# Fitting a nanobody to a greasy helical surface

How does a binder hold a surface that offers little to pair with? The target, an anti-anti-sigma factor from Ilumatobacter, presents helices rich in leucine, alanine and glycine, bordered by polar and charged groups. A nanobody must cover the nonpolar ground without stranding those groups or its own.

Target sequence: MSPLGRIRERGDGTTVVDLDGDADLGALPTLHQLLTRAVDRATNVVLVDLDGLTVLDDAALGLVIGAAAAARRRGVELRLVCTEPRRRERLADTRLDQIVPVDDRTTH

Starting nanobody: QVQLQESGGGLVQAGGSLRLSCAASGNTFSRLEMGWYRQAPGKEREFVAAIYIGWPPDYADSVKGRFTISRDNAKNTVYLQMNSLKPEDTAVYYCASLPPLYWGQGTQVTVSS

Backbone model:
């Protein structure tokens, strides 16, 4: 288990990244490794679940943009899961939600 | 905060080349993903290119094959090599962090026919 989160597979071709703790500047290499592994393993969709994070830096949001681009090259869609209203507002303020689809409430 | 400064713009004839530079302040530059955007008069600012950490760069369709983004972390600098320039590439070019919260002041590129 990675200190920043874990990757799990669902039976429908979806790879889920459950993030936990602080996605700050110091965590960027670990986050990069998690996202790379998830994108490489996925056959259909990568879901990156932000709800377990306490801290989410702008640099970490940048890595999500890069991971989404990498996923598209493989024909895989990367999506975010974010249910917390303040964080959703921040994703809109950074315009990330115009680049990467953000799911609100989900069975995922 | 990150401070960004573009340079290298100028006047060039169609078919020519220019290399833009974007110098960033701070010792965290090597951990930042960066992008280039441009804005022609009367138009909205549009995406040109992005350089990521550990993934291939990305380009707008209109510049793919002609422009190359690169970085030199020792110099805290991002570059945009622009080849085969066209009059429609005329714009003010901006570098930005990703997500695009911090912007440079811009450098003018003018491509004459």

All structures and effects on binding described here come from computer prediction, not from experiment. Numbering runs sequentially along each chain rather than following an antibody scheme. Every change is made in the binder, on the running best.

## The binding loops and the helical face

Q: In the starting binder, W55 of CDR2 covers target H32, L35, L63, G66, A67 and A70. In CDR3, P100 grazes target T94, and L101 meets target D58 and T94. What do W55Y, P100H and L101Y do?

A: The predicted effect is negative, so the start remains the running best. Y55 gives up target L35 but hydrogen-bonds to T36, H100 rests on target T94, and Y101 moves to target R95 and I99. Binder D58 loses its salt bridge to target R72, though no single cause stands out.

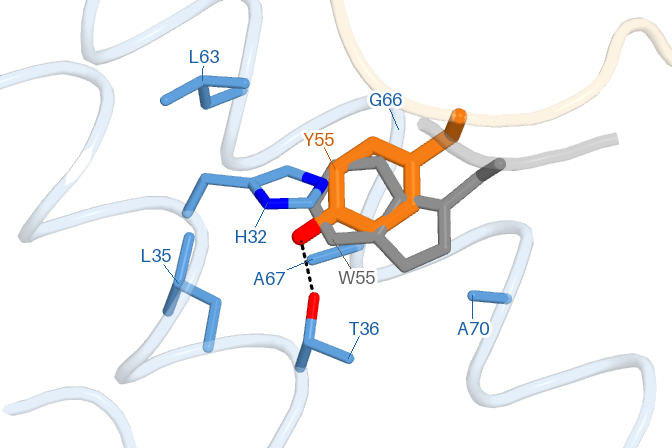
W55Y beside target H32, T36 and L63, with the old side chain gray, the new one orange and target residues blue. Throughout, dashed lines are the polar contacts of just the one model drawn; the discussion ignores those that don't recur across predictions.

Q: Suppose W55Y, on that same patch, comes with E33A and P99L. Binder E33 lies against target L63, and P99 against target L61, I65 and T94. What follows?

A: This step has a positive predicted effect and becomes the running best. The pose shifts: A33 meets target I65, L99 reaches target D58, L61, I65 and L96, and Y55 again bonds to target T36. Removing a charge from greasy ground and extending a nonpolar side chain may both help. The R72 salt bridge disappears here too, so its loss alone need not be costly.

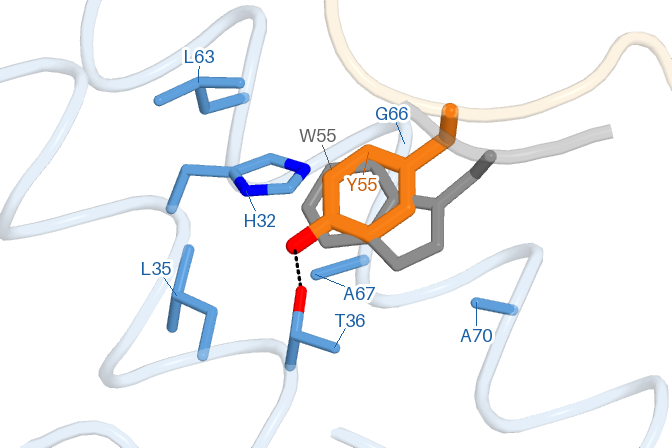
W55Y among target H32, L35, T36 and A70.

Q: Y55 now spans target H32 to A70, while L99 sits by target L61, I65 and L96. What about Y55I with L99S?

A: The predicted effect is strongly negative, and no reliable bound structure emerges. Isoleucine lacks the flat ring and hydroxyl, while serine is small and polar, so both patches probably suffer.

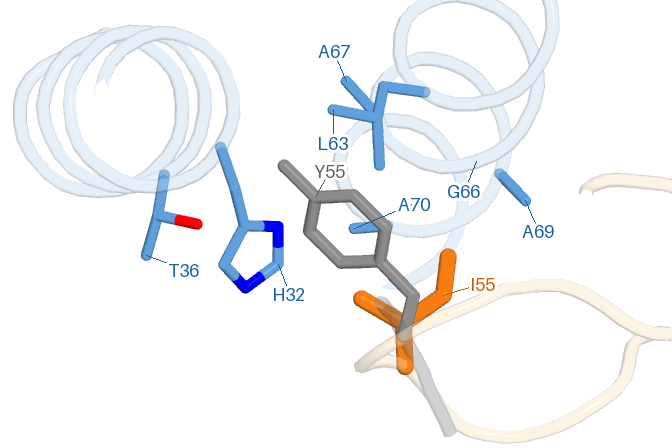
Y55I with target H32, T36, L63 and A67.

Q: Binder D58 now forms a salt bridge with target R73, and P100 leans on target T94. How do D58I and P100L fare?

A: They have a large negative predicted effect, leaving the binder's placement uncertain. Isoleucine cannot pair with arginine, and replacing proline may loosen CDR3.

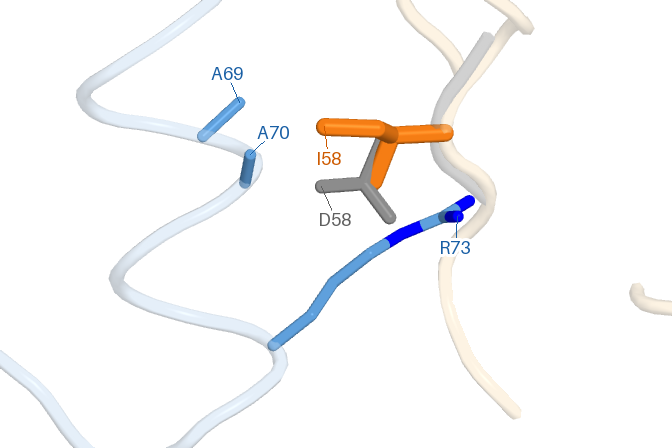
D58I laid onto the earlier pose, near target A69, A70 and R73.

Q: Binder L99 contacts target D58, L61, I65 and L96. L101 touches target R95, Q98 and I99, with a backbone hydrogen bond to T94. What happens with L99V and L101I?

A: Here the predicted effect is negative. V99 no longer reaches target L96, and I101 touches target T94 and R95 without the backbone bond. Side chains that branch close to the backbone may fit this loop less well.

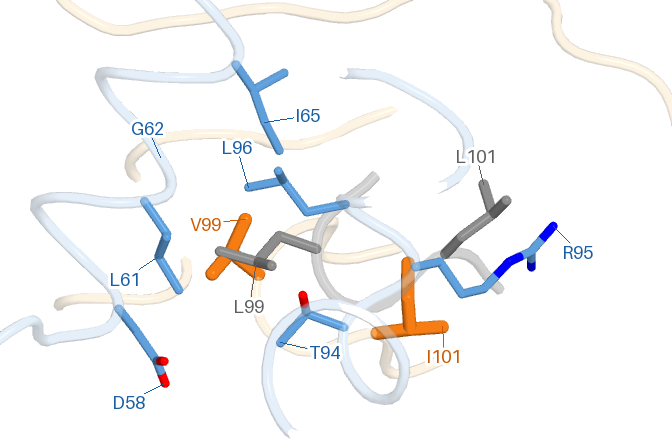
L99V and L101I with target L61, I65, T94 and L96.

## CDR2 and its neighbours

Q: Binder Y52 lies over target I65, G66 and A69, I53 covers target G62 and L63, and Y59 has no consistent partner. What comes of Y52E, I53G and Y59E?

A: The predicted effect is sharply negative, with no dependable pose. The likely trouble is stripping away nonpolar cover while putting a charge against a helix that cannot compensate it.

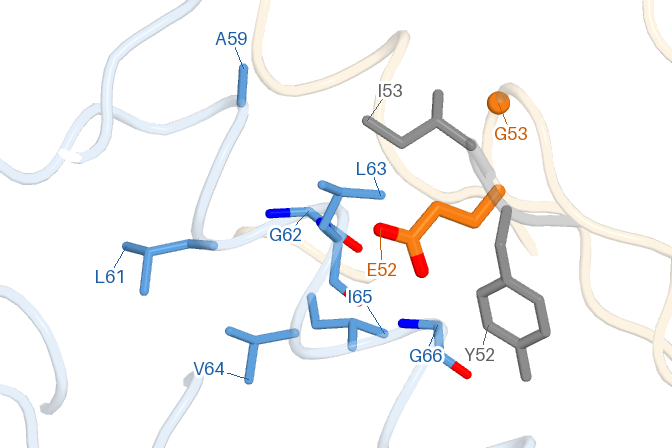
Y52E and I53G laid onto the earlier pose, beside target G62, L63, I65 and G66.

Q: In CDR1, F29 touches target D58, and L32 touches target D58 and A59. The binder's own D58 pairs with target R73. What do F29Q, L32V and D58N bring?

A: They bring a strongly negative predicted effect and no trustworthy complex. Asparagine keeps aspartate's shape without its charge, but the reduced nonpolar bulk in CDR1 could matter as much.

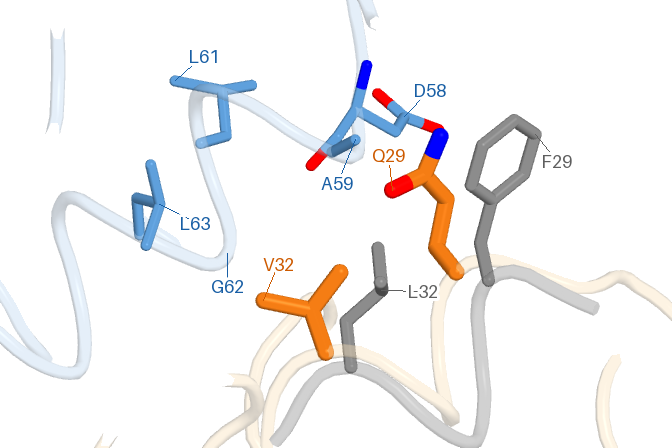
L32V and F29Q laid onto the earlier pose, near target D58, A59 and L61.

Q: Take F29V, D58E and P100S, at binder positions that meet target D58, R73 and T94 respectively. What is the result?

A: The predicted effect is heavily negative. V29 has no stable contact, S100 only brushes target T94 and R95, and E58 pairs with target R72 instead of R73. Binder L32 also leaves target D58 and A59. Keeping the charge is apparently not enough to preserve this arrangement.

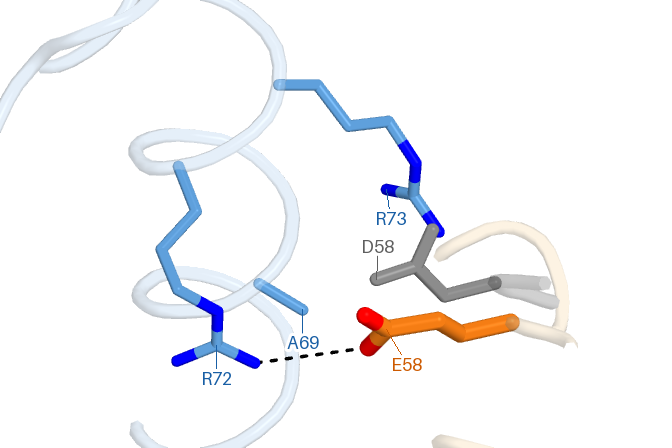
D58E with target A69, R72 and R73.

## CDR3 and the polar rim

Q: Binder P100 rests on target T94, while L101 bonds to that residue's backbone and touches target R95, Q98 and I99. What do P100H and L101Y do on this running best?

A: The predicted effect is positive, and both changes are carried forward. H100 hydrogen-bonds to target D58 and makes a backbone bond with target T94, while Y101 lies against target R95. Unlike proline, histidine has hydrogen-bond donors in both backbone and side chain. The same pair made neither bond in the first step, which suggests that it depends on the setting created by E33A and P99L.

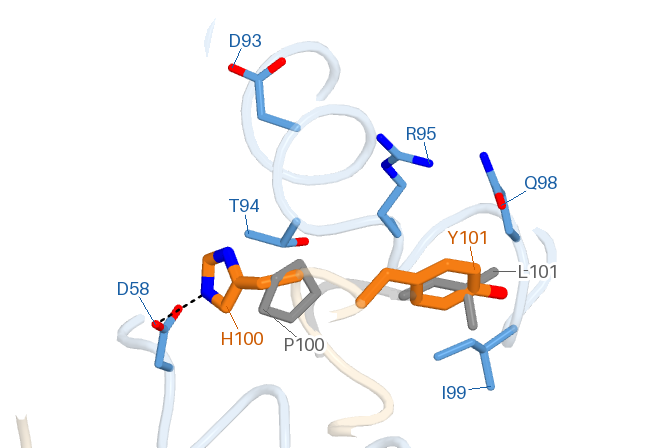
L101Y and P100H with target D58, T94 and R95.

Q: Y55 bonds to target T36, L99 contacts target L61, I65, T94 and L96, and H100 bonds to target D58 and T94. How do Y55F, L99F and H100G compare?

A: Their predicted effect is strongly negative. F55 keeps the packing but not the hydrogen bond, F99 retains only target I65 and L96, and G100 scarcely meets target T94 and R95. Losing polar anchors on both sides of the site plausibly contributes.

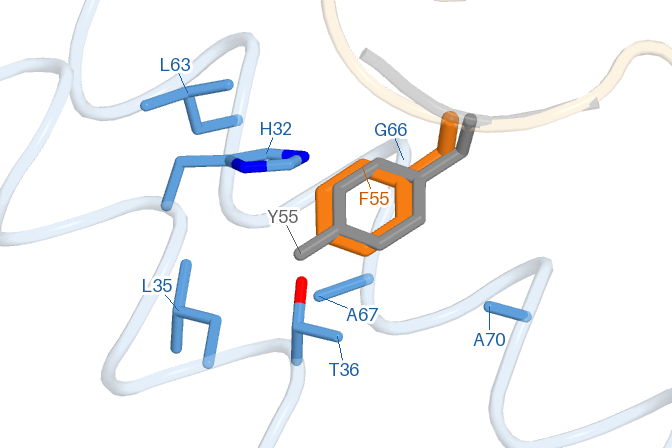
Y55F with target H32, T36, L63 and A70.

## The CDR2 backbone and the loops around it

Q: Binder G54 and P57 hydrogen-bond through their backbones to target H32 and R73 respectively. What do G54V and P57Y do?

A: A large negative effect is predicted, and the binder finds no convincing position. Glycine permits unusual backbone angles and proline restricts them, so these residues may shape the turn that presents Y55.

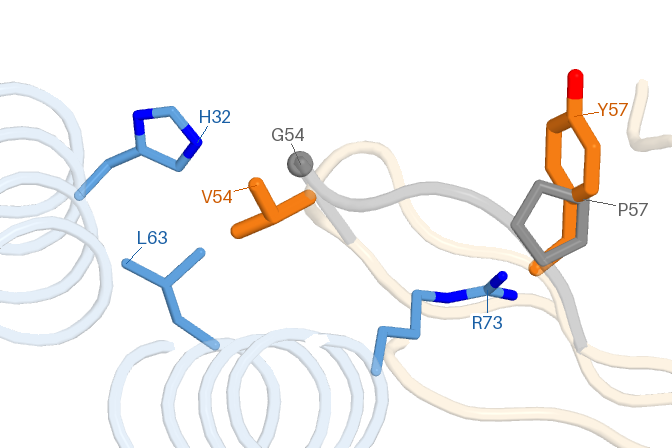
G54V and P57Y laid onto the earlier pose, with target H32, L63 and R73.

Q: Binder A33 grazes target I65, Y55 bonds to target T36, and H100 bonds to target D58 and T94. What of A33L, Y55F and H100R?

A: The predicted effect is steeply negative. L33 meets target G62 and R100 forms a salt bridge with target D58, but the hydrogen bonds to T36 and T94 are gone. The new charge pair seems unable to offset the rest. Y55F never appears alone, so its share is unknown.

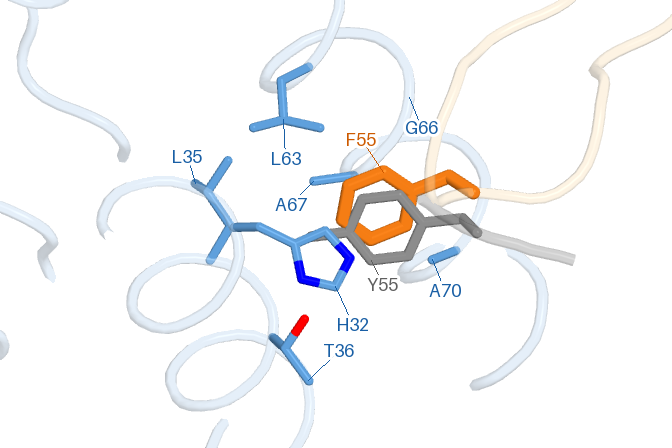
Y55F beside target L35, T36, G66 and A67.

Q: G54 bonds to target H32, binder D58 pairs with target R73, and Y101 touches target R95. Where do G54L, D58Q and Y101F lead?

A: They lead to a strongly negative predicted effect, without a credible pose. Crowding the turn and neutralizing the acid look more disruptive than removing a hydroxyl, although that is an inference.

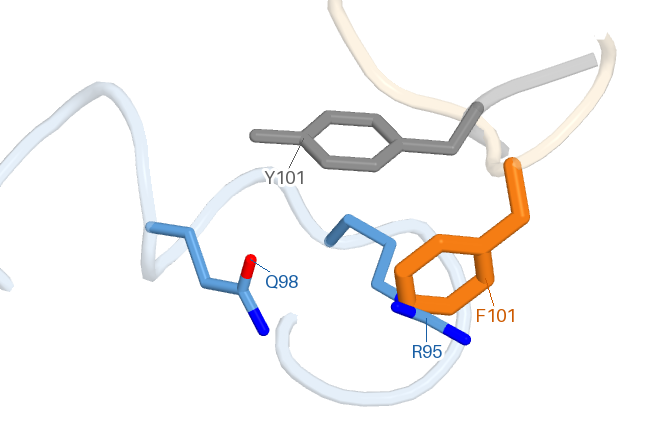
Y101F laid onto the earlier pose, beside target R95 and Q98.

## The edges of the contact surface

Q: Binder L98 touches target I65, L99 lies among target L61, I65, T94 and L96, and Y101 meets target R95. What follows from L98A, L99I and Y101N?

A: For these the predicted effect is very negative. A98 just brushes target I99, the new isoleucine touches only target I65 and I99, and N101 has no lasting partner. Binder H100 also loses its hydrogen bonds, suggesting that it relies on its neighbours for placement.

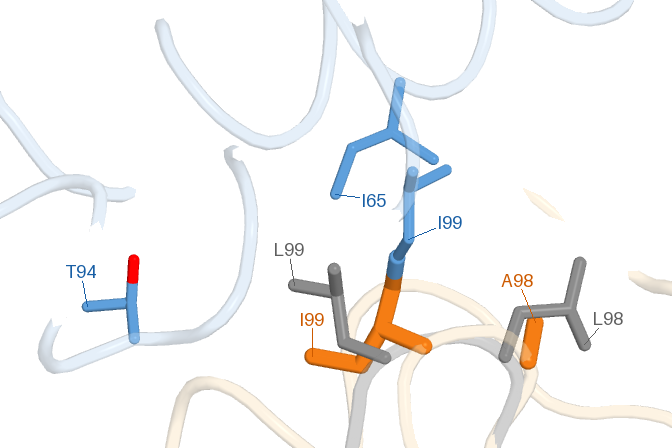
L99I and L98A with target I65, T94 and I99, the old binder laid onto the new pose.

Q: Y55 covers the target helices around H32 and A67, and L99 sits by target L61, I65 and L96. How do Y55E and L99Y fare?

A: The predicted effect is severely negative, and the bound arrangement is unresolved. Glutamate probably suits the mostly nonpolar patch poorly, and tyrosine may be too bulky at 99.

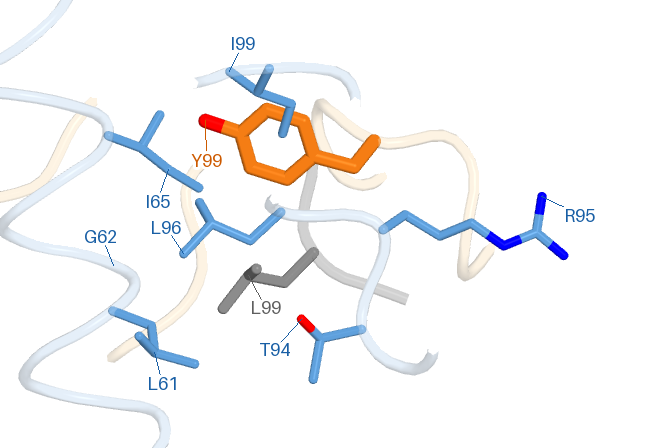
L99Y laid onto the earlier pose, among target L61, I65, T94 and L96.

Q: Binder I53 covers target G62 and L63, Y55 spans target H32 to A70, and Y101 meets target R95. What do I53T, Y55I and Y101G give?

A: They give a large negative predicted effect, with no secure docking. All three shrink a contacting side chain, likely leaving too little surface to hold.

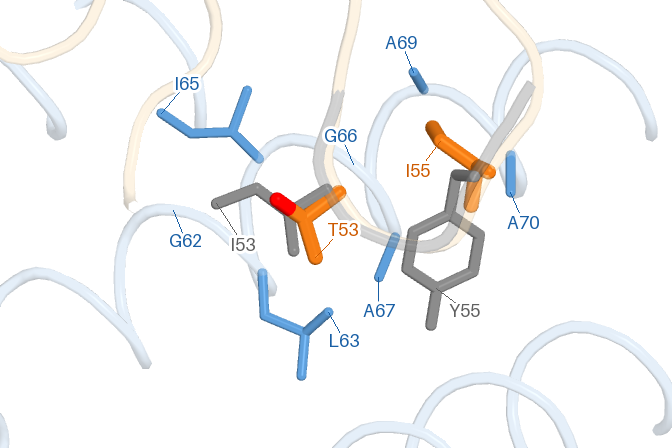
Y55I and I53T laid onto the earlier pose, near target G62, L63, G66 and A67.

Q: Binder R31 touches target L25 and A59, I53 covers target G62 and L63, and Y101 meets target R95. What happens with R31L, I53L and Y101R?

A: The predicted effect is positive, making this the running best. L31 has no regular contact, L53 only skims target L28 and L63, and R101 stays against target R95. Meanwhile binder F29 reaches target L25, and L32 meets target A59 and G62. CDR1 may settle better, but the contacts do not clearly explain the gain.

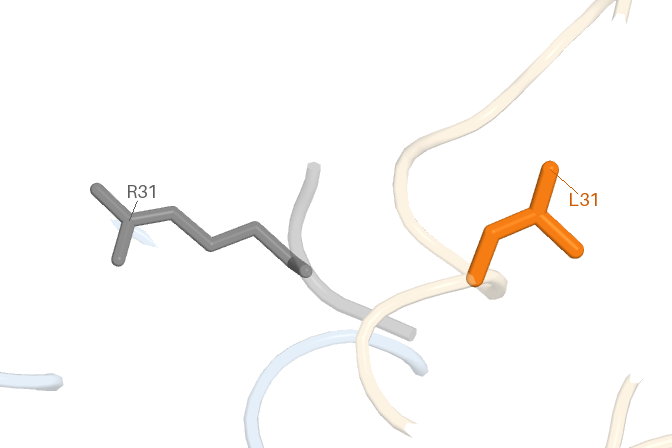
R31L, with the old binder laid onto the new pose and no target residue near enough to draw.

## What this target asks of a binder

That last design is the overall best. It carries R31L, E33A, I53L, W55Y, P99L, P100H and L101R, has a confidently modelled interface, and is predicted to bind far better than the start.

Final nanobody: QVQLQESGGGLVQAGGSLRLSCAASGNTFSLLAMGWYRQAPGKEREFVAAIYLGYPPDYADSVKGRFTISRDNAKNTVYLQMNSLKPEDTAVYYCASLLHRYWGQGTQVTVSS

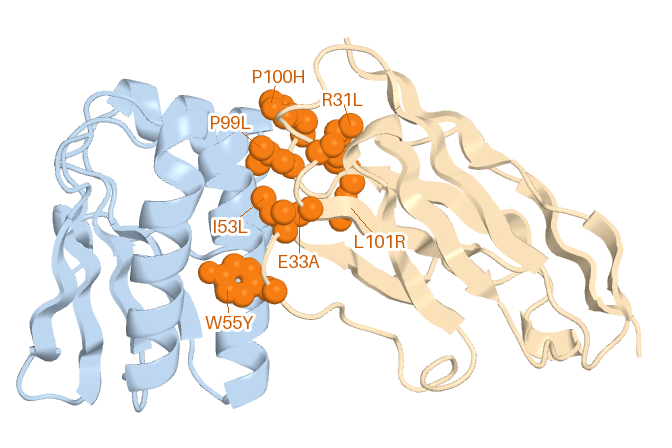
The final complex, with the target pale blue, the binder pale orange and side chains that differ from the start as orange spheres.

The predictions favor a nonpolar centre with polar anchors at its edges. In the centre, binder A33, Y52, L98 and L99 gather around target I65, with leucine at 99 also reaching target L61 and L96. Tyrosine at 55 combines a flat ring over the helices with a hydroxyl for target T36. At the edges, binder G54 bonds to target H32, binder P57 and D58 hold target R73, and binder H100 engages target D58 and T94. In CDR1, nonpolar F29 and L32 cover target L25, A59 and G62, while position 101 accepts several long side chains beside target R95.

Because the changes come in groups, these preferences remain inferences. The predictions argue against acids on the nonpolar helix face, bulk at binder 54, replacing the aspartate at binder 58, losing the tyrosine's ring or hydroxyl at 55, and small, aromatic or β-branched residues at 99.